The starting design is a 73-residue helical minibinder set against an OmpA-like domain-containing protein from Leptospira.

Target: MVESVVYFQAGESKLEHQQILKLKEWMSPFLNQNLDSVLLVGSADRSGNLAKNRKLVKERIQNIRQVLLSLGIDSQVLQSESLEPIFGRTAEERKLFRSVGIKLSISE

Starting design: SKEELRALLEEFLREPEPSDELYSELARALIRIFGHERAIFAVNSMRSAGRSPDPERTPRQLVRFIEREIERQ

Backbone model:
């Protein structure tokens, strides 16, 4: 299973330059392989306004999606899922939920 | 502990709509065993399980995978 996670600060959906570089570097060895799918799963912690948090999830996914498209990944293999914002009991859990998971499925 | 995580996974399978509290408990247990990155993949996969037509993404298949990973620890 090939997977990575991108984390975000509270209220943020933009990727920092170093996060973009690390994401591109991580993805690079898979660009010449037979990718069946690339699944993006976005999440946010529920603190604050729920409608704003739902929009934040979609923006996080879109920003990751744009980086992957810039690498030449076919939009037909990109899949995304926006999870409902979830309440984290600890600061550690809330950081965990401010994320987009990336899961690759590769054919042999 | 591994036993605590297994009990939470069984509760996840029994609940048709798992609560945020159950996912928070799962997250804490998974972090202790697998670390943050693998824990978030597992929790988010559980939260999306059964919403995909993919037979490998069912709640039972996901729990079976996690249980195998526990044994490798």
């Amino acid at each position: 299973m090939v997977e990575s996670v991108v984390y975000f600060q509270a209220g943020e959906s933009k990727l920092e330059h170093q996060q973009i570089l690390k994401l591109k570097e991580w993805m690079s060895p898979f660009l010449n392989q037979n990718l069946d799918s690339v699944l993006l799963v976005g999440s946010a912690d529920r603190s604050g306004n729920l409608a704003k948090n739902r929009k934040l999830v979609k923006e996080r996914i879109q920003n990751i999606r744009q980086v992957l498209l810039s690498l030449g990944i076919d939009s037909q293999v990109l899949q995304s899922e926006s999870l409902e914002p979830i309440f984290g009991r600890t600061a550690e859990e809330r950081k965990l939920f401010r994320s987009v998971g990336i899961k690759l499925s590769i054919s042999e | 502990s591994k036993e605590e995580l297994r009990a939470l996974l069984e509760e996840f399978l029994r609940e048709p709509e798992p609560s945020d509290e159950l996912y928070s408990e799962l997250a804490r247990a998974l972090i202790r065993i697998f670390g943050h990155e693998r824990a978030i993949f597992a929790v988010n996969s559980m939260r999306s399980a059964g919403r995909s037509p993919d037979p490998e993404r069912t709640p039972r298949q996901l729990v079976r995978f996690i249980e195998r990973e526990i044994e490798r620890q």

The binder's helix 2 lies along a target loop (I86, F87, R89) and reaches target E93. Helix 3 crosses the target's sheet (E3, V5, L83) and neighboring helix (L96, F97), while helix 4 touches target M1.

All structures and effects on binding here are computed predictions, with no laboratory test behind them. Each round makes swaps in the template, the best design so far. Residues are the binder's unless marked as the target's.

## Round 1: positions 40, 43 and 47

Problem: What do I40A, V43A and R47K do together in helix 3?

Solution: The variant ranks lower, with no reliable placement on the target. In the template, I40 nestles against target V5, L96 and F97, V43 grazes target F97, and R47 hydrogen-bonds to target S43 and the E84 backbone. Alanines offer less nonpolar surface and lysine fewer hydrogen-bonding options, but their effects cannot be separated.

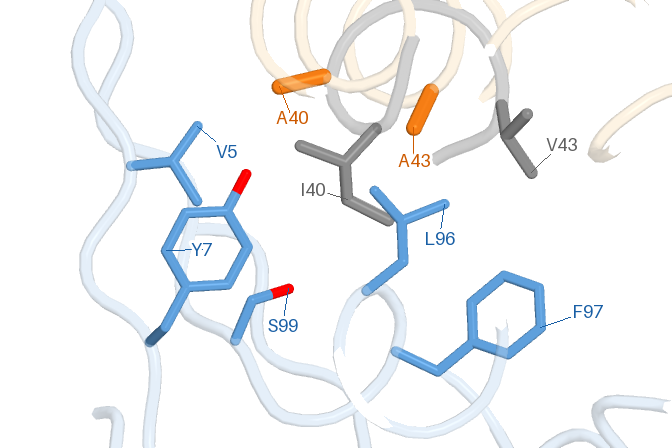
I40A and V43A, overlaid on the template's pose near target V5, L96 and F97, with old side chains gray, new ones orange and target residues blue. Throughout, dashed lines are the polar contacts of just the one model drawn; only those that persist from model to model count as bonds in the text.

## Round 2: position 28

Problem: How does R28G in helix 2 fare?

Solution: It ranks about the same. R28's salt bridge to target E93 goes, as does D20's hydrogen bond to the target F87 backbone. New contacts, S24 bonding to target R89 and I31 meeting target E92, may compensate.

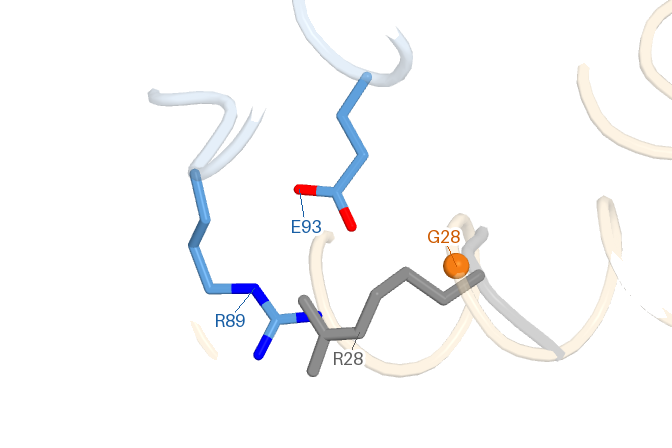
R28G beside target R89 and E93.

## Round 3: position 28 again

Problem: What about R28T?

Solution: The ranking holds level. Threonine replaces the salt bridge with a hydrogen bond to target E93, and I40 loses touch with target F97. Together with round 2, this suggests that R28's charge is dispensable.

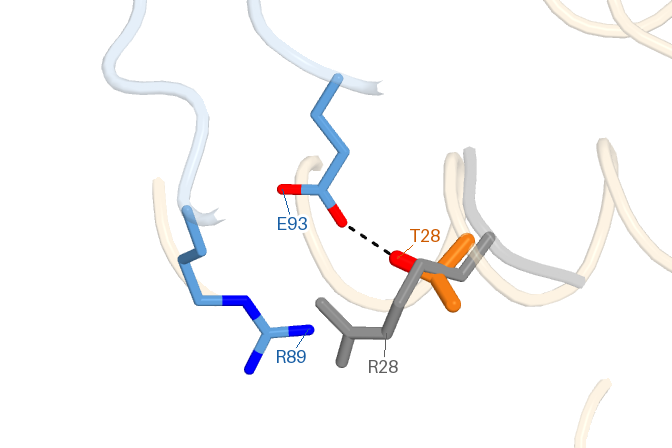
R28T with target R89 and E93.

## Round 4: position 20

Problem: What follows from lengthening an acid in helix 2 with D20E?

Solution: The rank barely moves. Glutamate keeps the salt bridge to target R46 and the contact with target I86. Hydrogen bonds from this position to the target F87 backbone and from R47 to target S43 disappear, apparently at little cost.

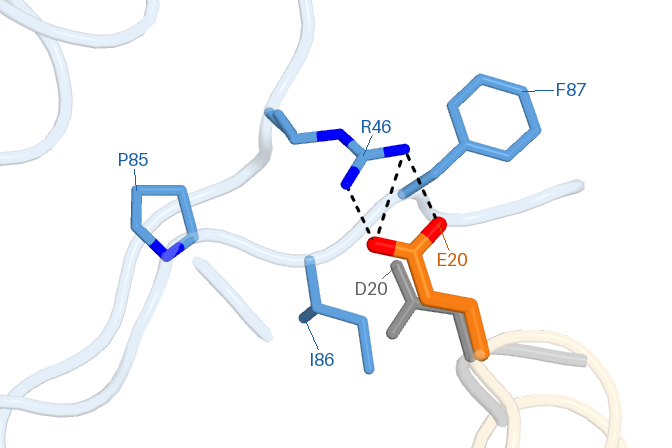
D20E near target R46, I86 and F87.

## Round 5: positions 28, 40 and 41

Problem: How do R28Q, I40V and F41P fare together?

Solution: They rank worse, and the binder's position becomes uncertain. Glutamine removes the charge facing target E93, valine shortens the side chain facing target V5, and proline replaces a ring lying on target E3, G101 and K103. Proline may also distort helix 3, though no swap is isolated.

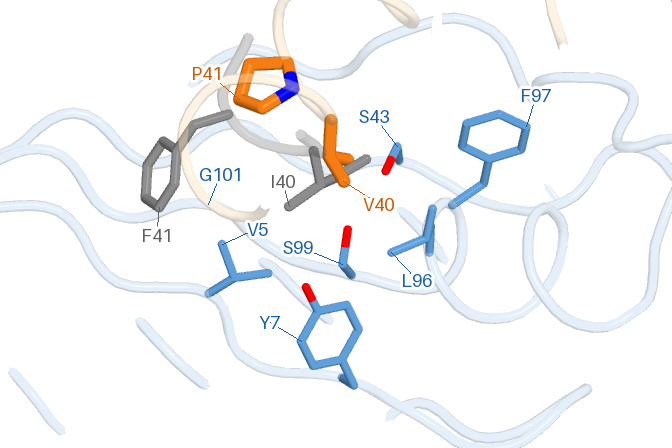
I40V and F41P near target V5, L96, F97 and G101.

## Round 6: position 45

Problem: What is the effect of S45E in helix 3?

Solution: The variant ranks level with the template. Serine has no lasting contact, whereas glutamate forms a salt bridge with target K103, and S24 gains a hydrogen bond to the target F87 backbone. Competition from water may limit the new charge pair's value.

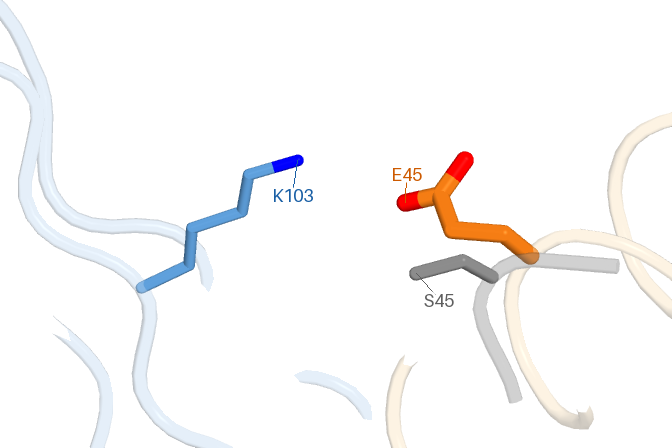
S45E and target K103.

## Round 7: position 31

Problem: Does I31L in helix 2 change the ranking?

Solution: It stays much the same. Isoleucine only brushes target E92 and L96, while leucine settles against both. The contacts do not explain why the closer fit earns nothing.

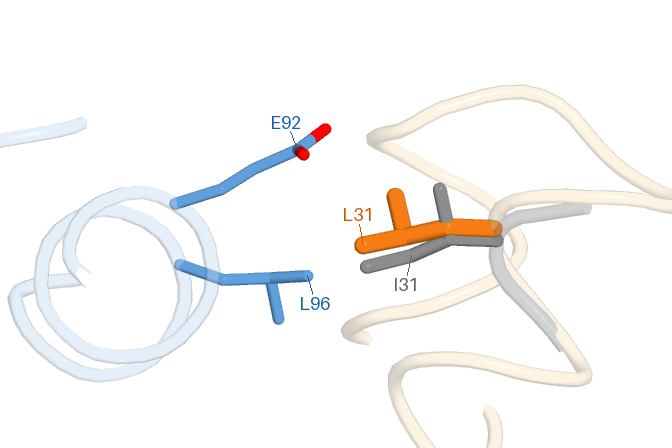
I31L beside target E92 and L96.

## Round 8: position 20 again

Problem: How does D20L compare with the template?

Solution: It ranks lower, and no dependable binding pose emerges. Leucine can neither pair with target R46 nor hydrogen-bond to the target F87 backbone. Since glutamate is tolerated without that backbone bond, the negative charge, or at least polarity, probably matters more.

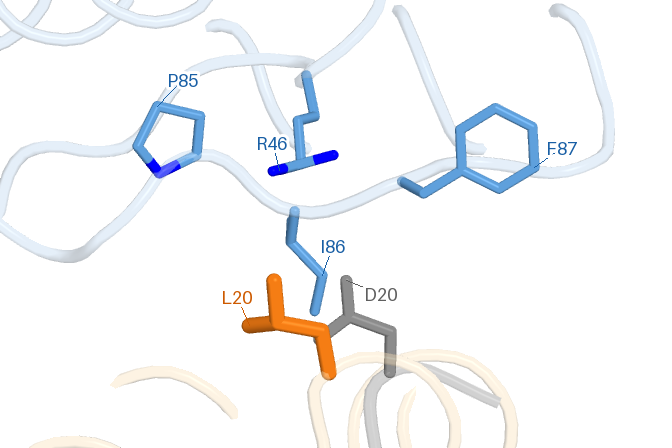
D20L near target R46, I86 and F87.

## Round 9: position 40

Problem: What does I40L do on its own?

Solution: The rank is essentially unchanged. Leucine keeps target V5 and L96 but loses F97, and F41 parts from target K103. A nonpolar side chain of the same size seems to serve this greasy patch equally well.

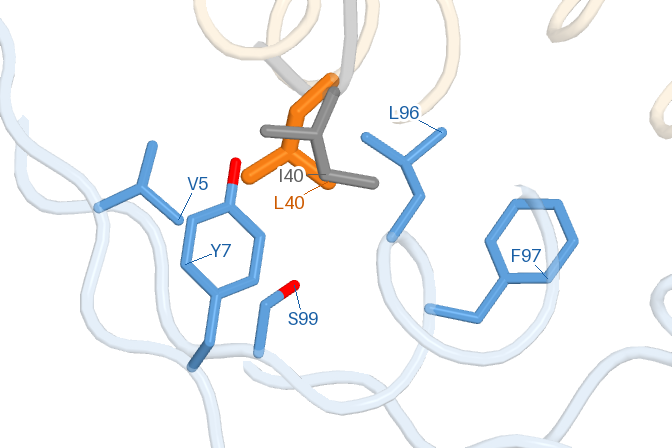
I40L among target V5, L96 and F97.

## Round 10: positions 21, 48 and 51

Problem: What comes of combining E21S, S48D and R51H?

Solution: The combination ranks worse and cannot be placed with confidence. Serine cannot keep E21's salt bridge to target R89. S48 and R51 both skim target E81, so adding an acid and removing a positive charge there may cause repulsion. Either explanation could apply.

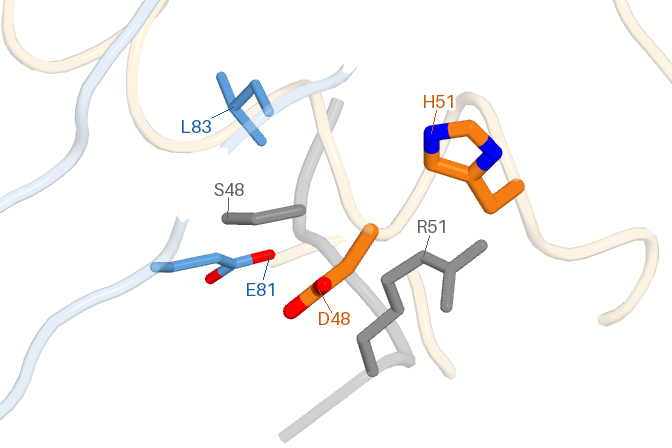
S48D and R51H, overlaid on the template's pose near target E81 and L83.

## Round 11: positions 25, 36 and 42

Problem: How do E25D, H36P and A42R fare together?

Solution: The variant ranks higher and becomes the template. From positions that had no steady contact, D25 forms a salt bridge with target R89 and R42 forms one with target E3. P36 gives up histidine's hydrogen bond to target E92 but still rests on target L96. It sits near the start of helix 3, where proline is usually easier to accommodate. The gain belongs to the set as a whole.

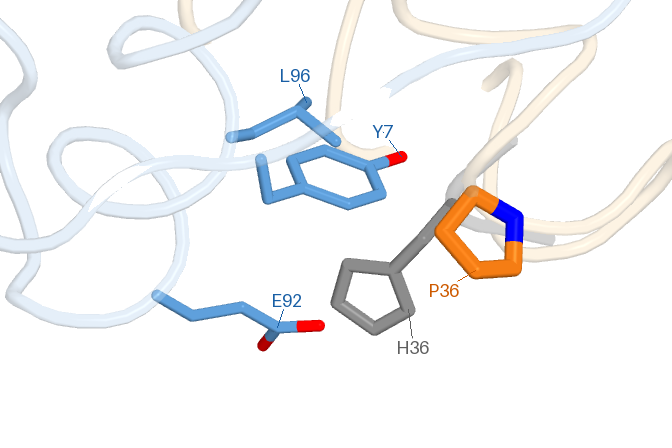
H36P near target Y7, E92 and L96.

## Round 12: position 44

Problem: What happens with N44M in helix 3?

Solution: It ranks lower. Asparagine lies against target L83, and methionine keeps that contact while also reaching target V41. The added contact leaves the drop unexplained, though the longer side chain may fit awkwardly against the sheet.

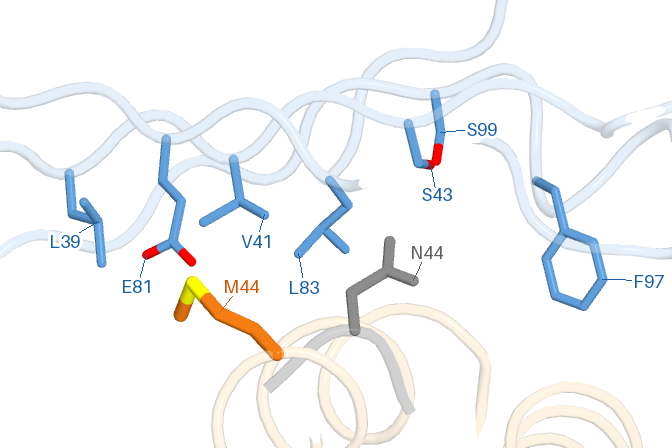
N44M near target V41, S43 and L83.

## Round 13: position 24

Problem: How does S24Q in helix 2 perform?

Solution: This swap ranks worse. Serine hydrogen-bonds to target E93, whereas glutamine bonds to target R89 and the F87 backbone. D20 loses its own bond to that backbone, and F41 loses contact with target I102. The larger side chain may displace useful interactions in making its own.

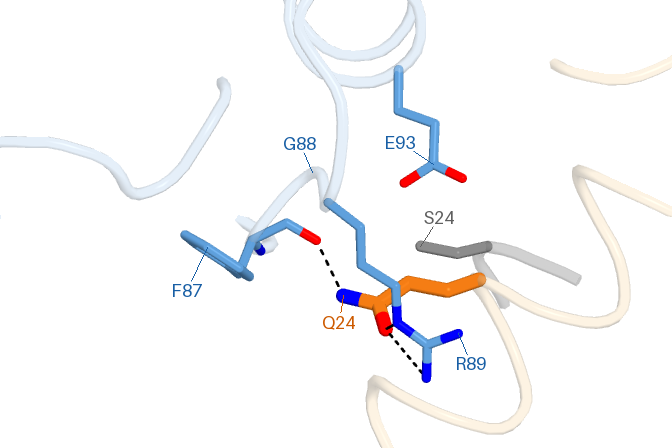
S24Q among target F87, R89 and E93.

## Round 14: position 41

Problem: What does F41L do in helix 3?

Solution: It ranks far higher and is carried forward as the template. Phenylalanine spreads over target E3, G101, I102 and K103, while leucine touches target E3 and V5. The smaller side chain may let the helix seat better on the sheet, with target V5 as a nonpolar partner.

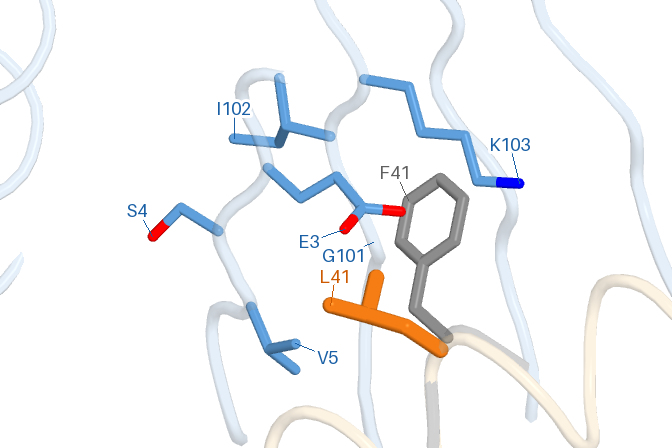
F41L near target E3, V5, G101 and K103.

## Round 15: positions 24, 40 and 65

Problem: What is the result of S24D, I40Y and F65N?

Solution: The variant ranks far lower, with no trustworthy pose. Aspartate brings a negative charge to where serine bonds with target E93. Tyrosine may crowd the patch that I40 fills, and asparagine removes the ring resting on target M1. Any of these could contribute.

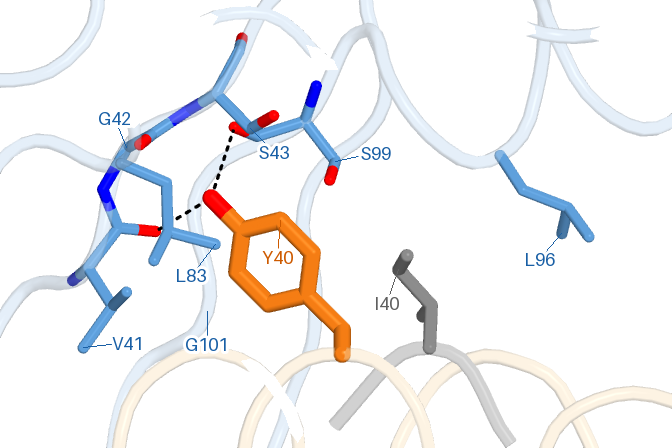
I40Y near target V41, L83 and L96.

## Round 16: position 27

Problem: How does A27L in helix 2 fare?

Solution: It ranks better, so it joins the template. Alanine makes no consistent contact, but leucine reaches target E93, L96 and F97. It probably fills spare room on the target helix, extending the nonpolar patch that I40 covers.

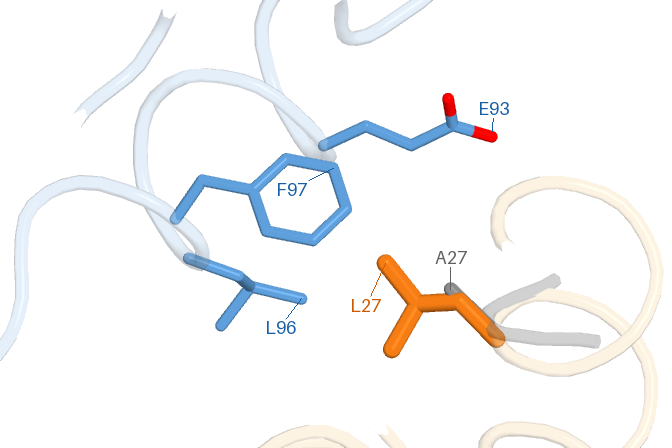
A27L beside target E93, L96 and F97.

## Round 17: positions 25, 40 and 43

Problem: What do D25N, I40V and V43K do together?

Solution: They rank far worse, leaving the binder's placement unresolved. Asparagine removes the charge paired with target R89, valine trims the nonpolar side chain at 40, and lysine puts a charge near target F97. Each is a plausible cost, but none is tested alone.

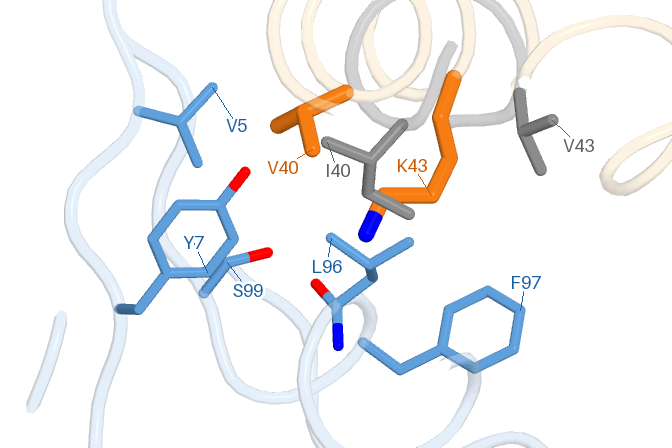
I40V and V43K, overlaid on the template's pose near target V5, L96 and F97.

## The final design

The best design comes from round 16 and carries E25D, A27L, H36P, F41L and A42R. It ranks far higher than the start, and its interface is predicted with confidence.

Final design: SKEELRALLEEFLREPEPSDELYSDLLRALIRIFGPERAILRVNSMRSAGRSPDPERTPRQLVRFIEREIERQ

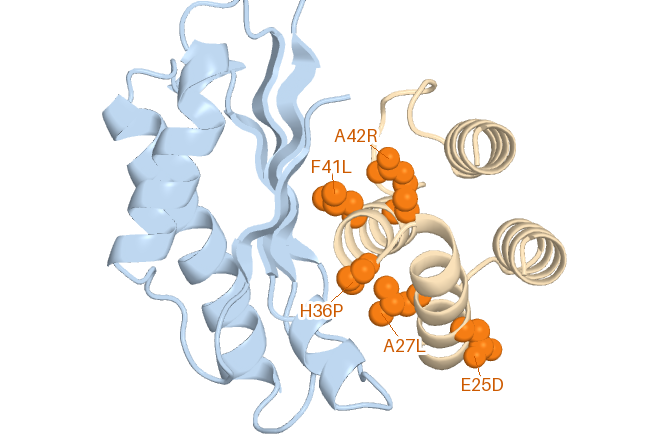
The final complex, with the target pale blue, the binder pale orange and side chains that differ from the start as orange spheres.

## What this target wants

The predictions favor aliphatic side chains over target V5, L96 and F97: leucine at 27, isoleucine or leucine at 40, and leucine rather than phenylalanine at 41, the largest gain from a single swap.

Around that core they favor polar partners: an acid at 20 by the target loop, and the small serine at 24 for target E93. D25 and R42 pair with target R89 and E3, though their benefit is seen only together with P36. N44 and R47 cover target L83, with R47 also bonding to target S43 and the E84 backbone. Position 28 is permissive, and the swaps tried at 31 and 45 add contact without raising the rank.

The predictions disfavor leucine at 20, glutamine at 24 and methionine at 44. Evidence from combined swaps also suggests caution with shrinking or enlarging position 40, proline at 41, lysine at 43, and acids facing target E81 or E93.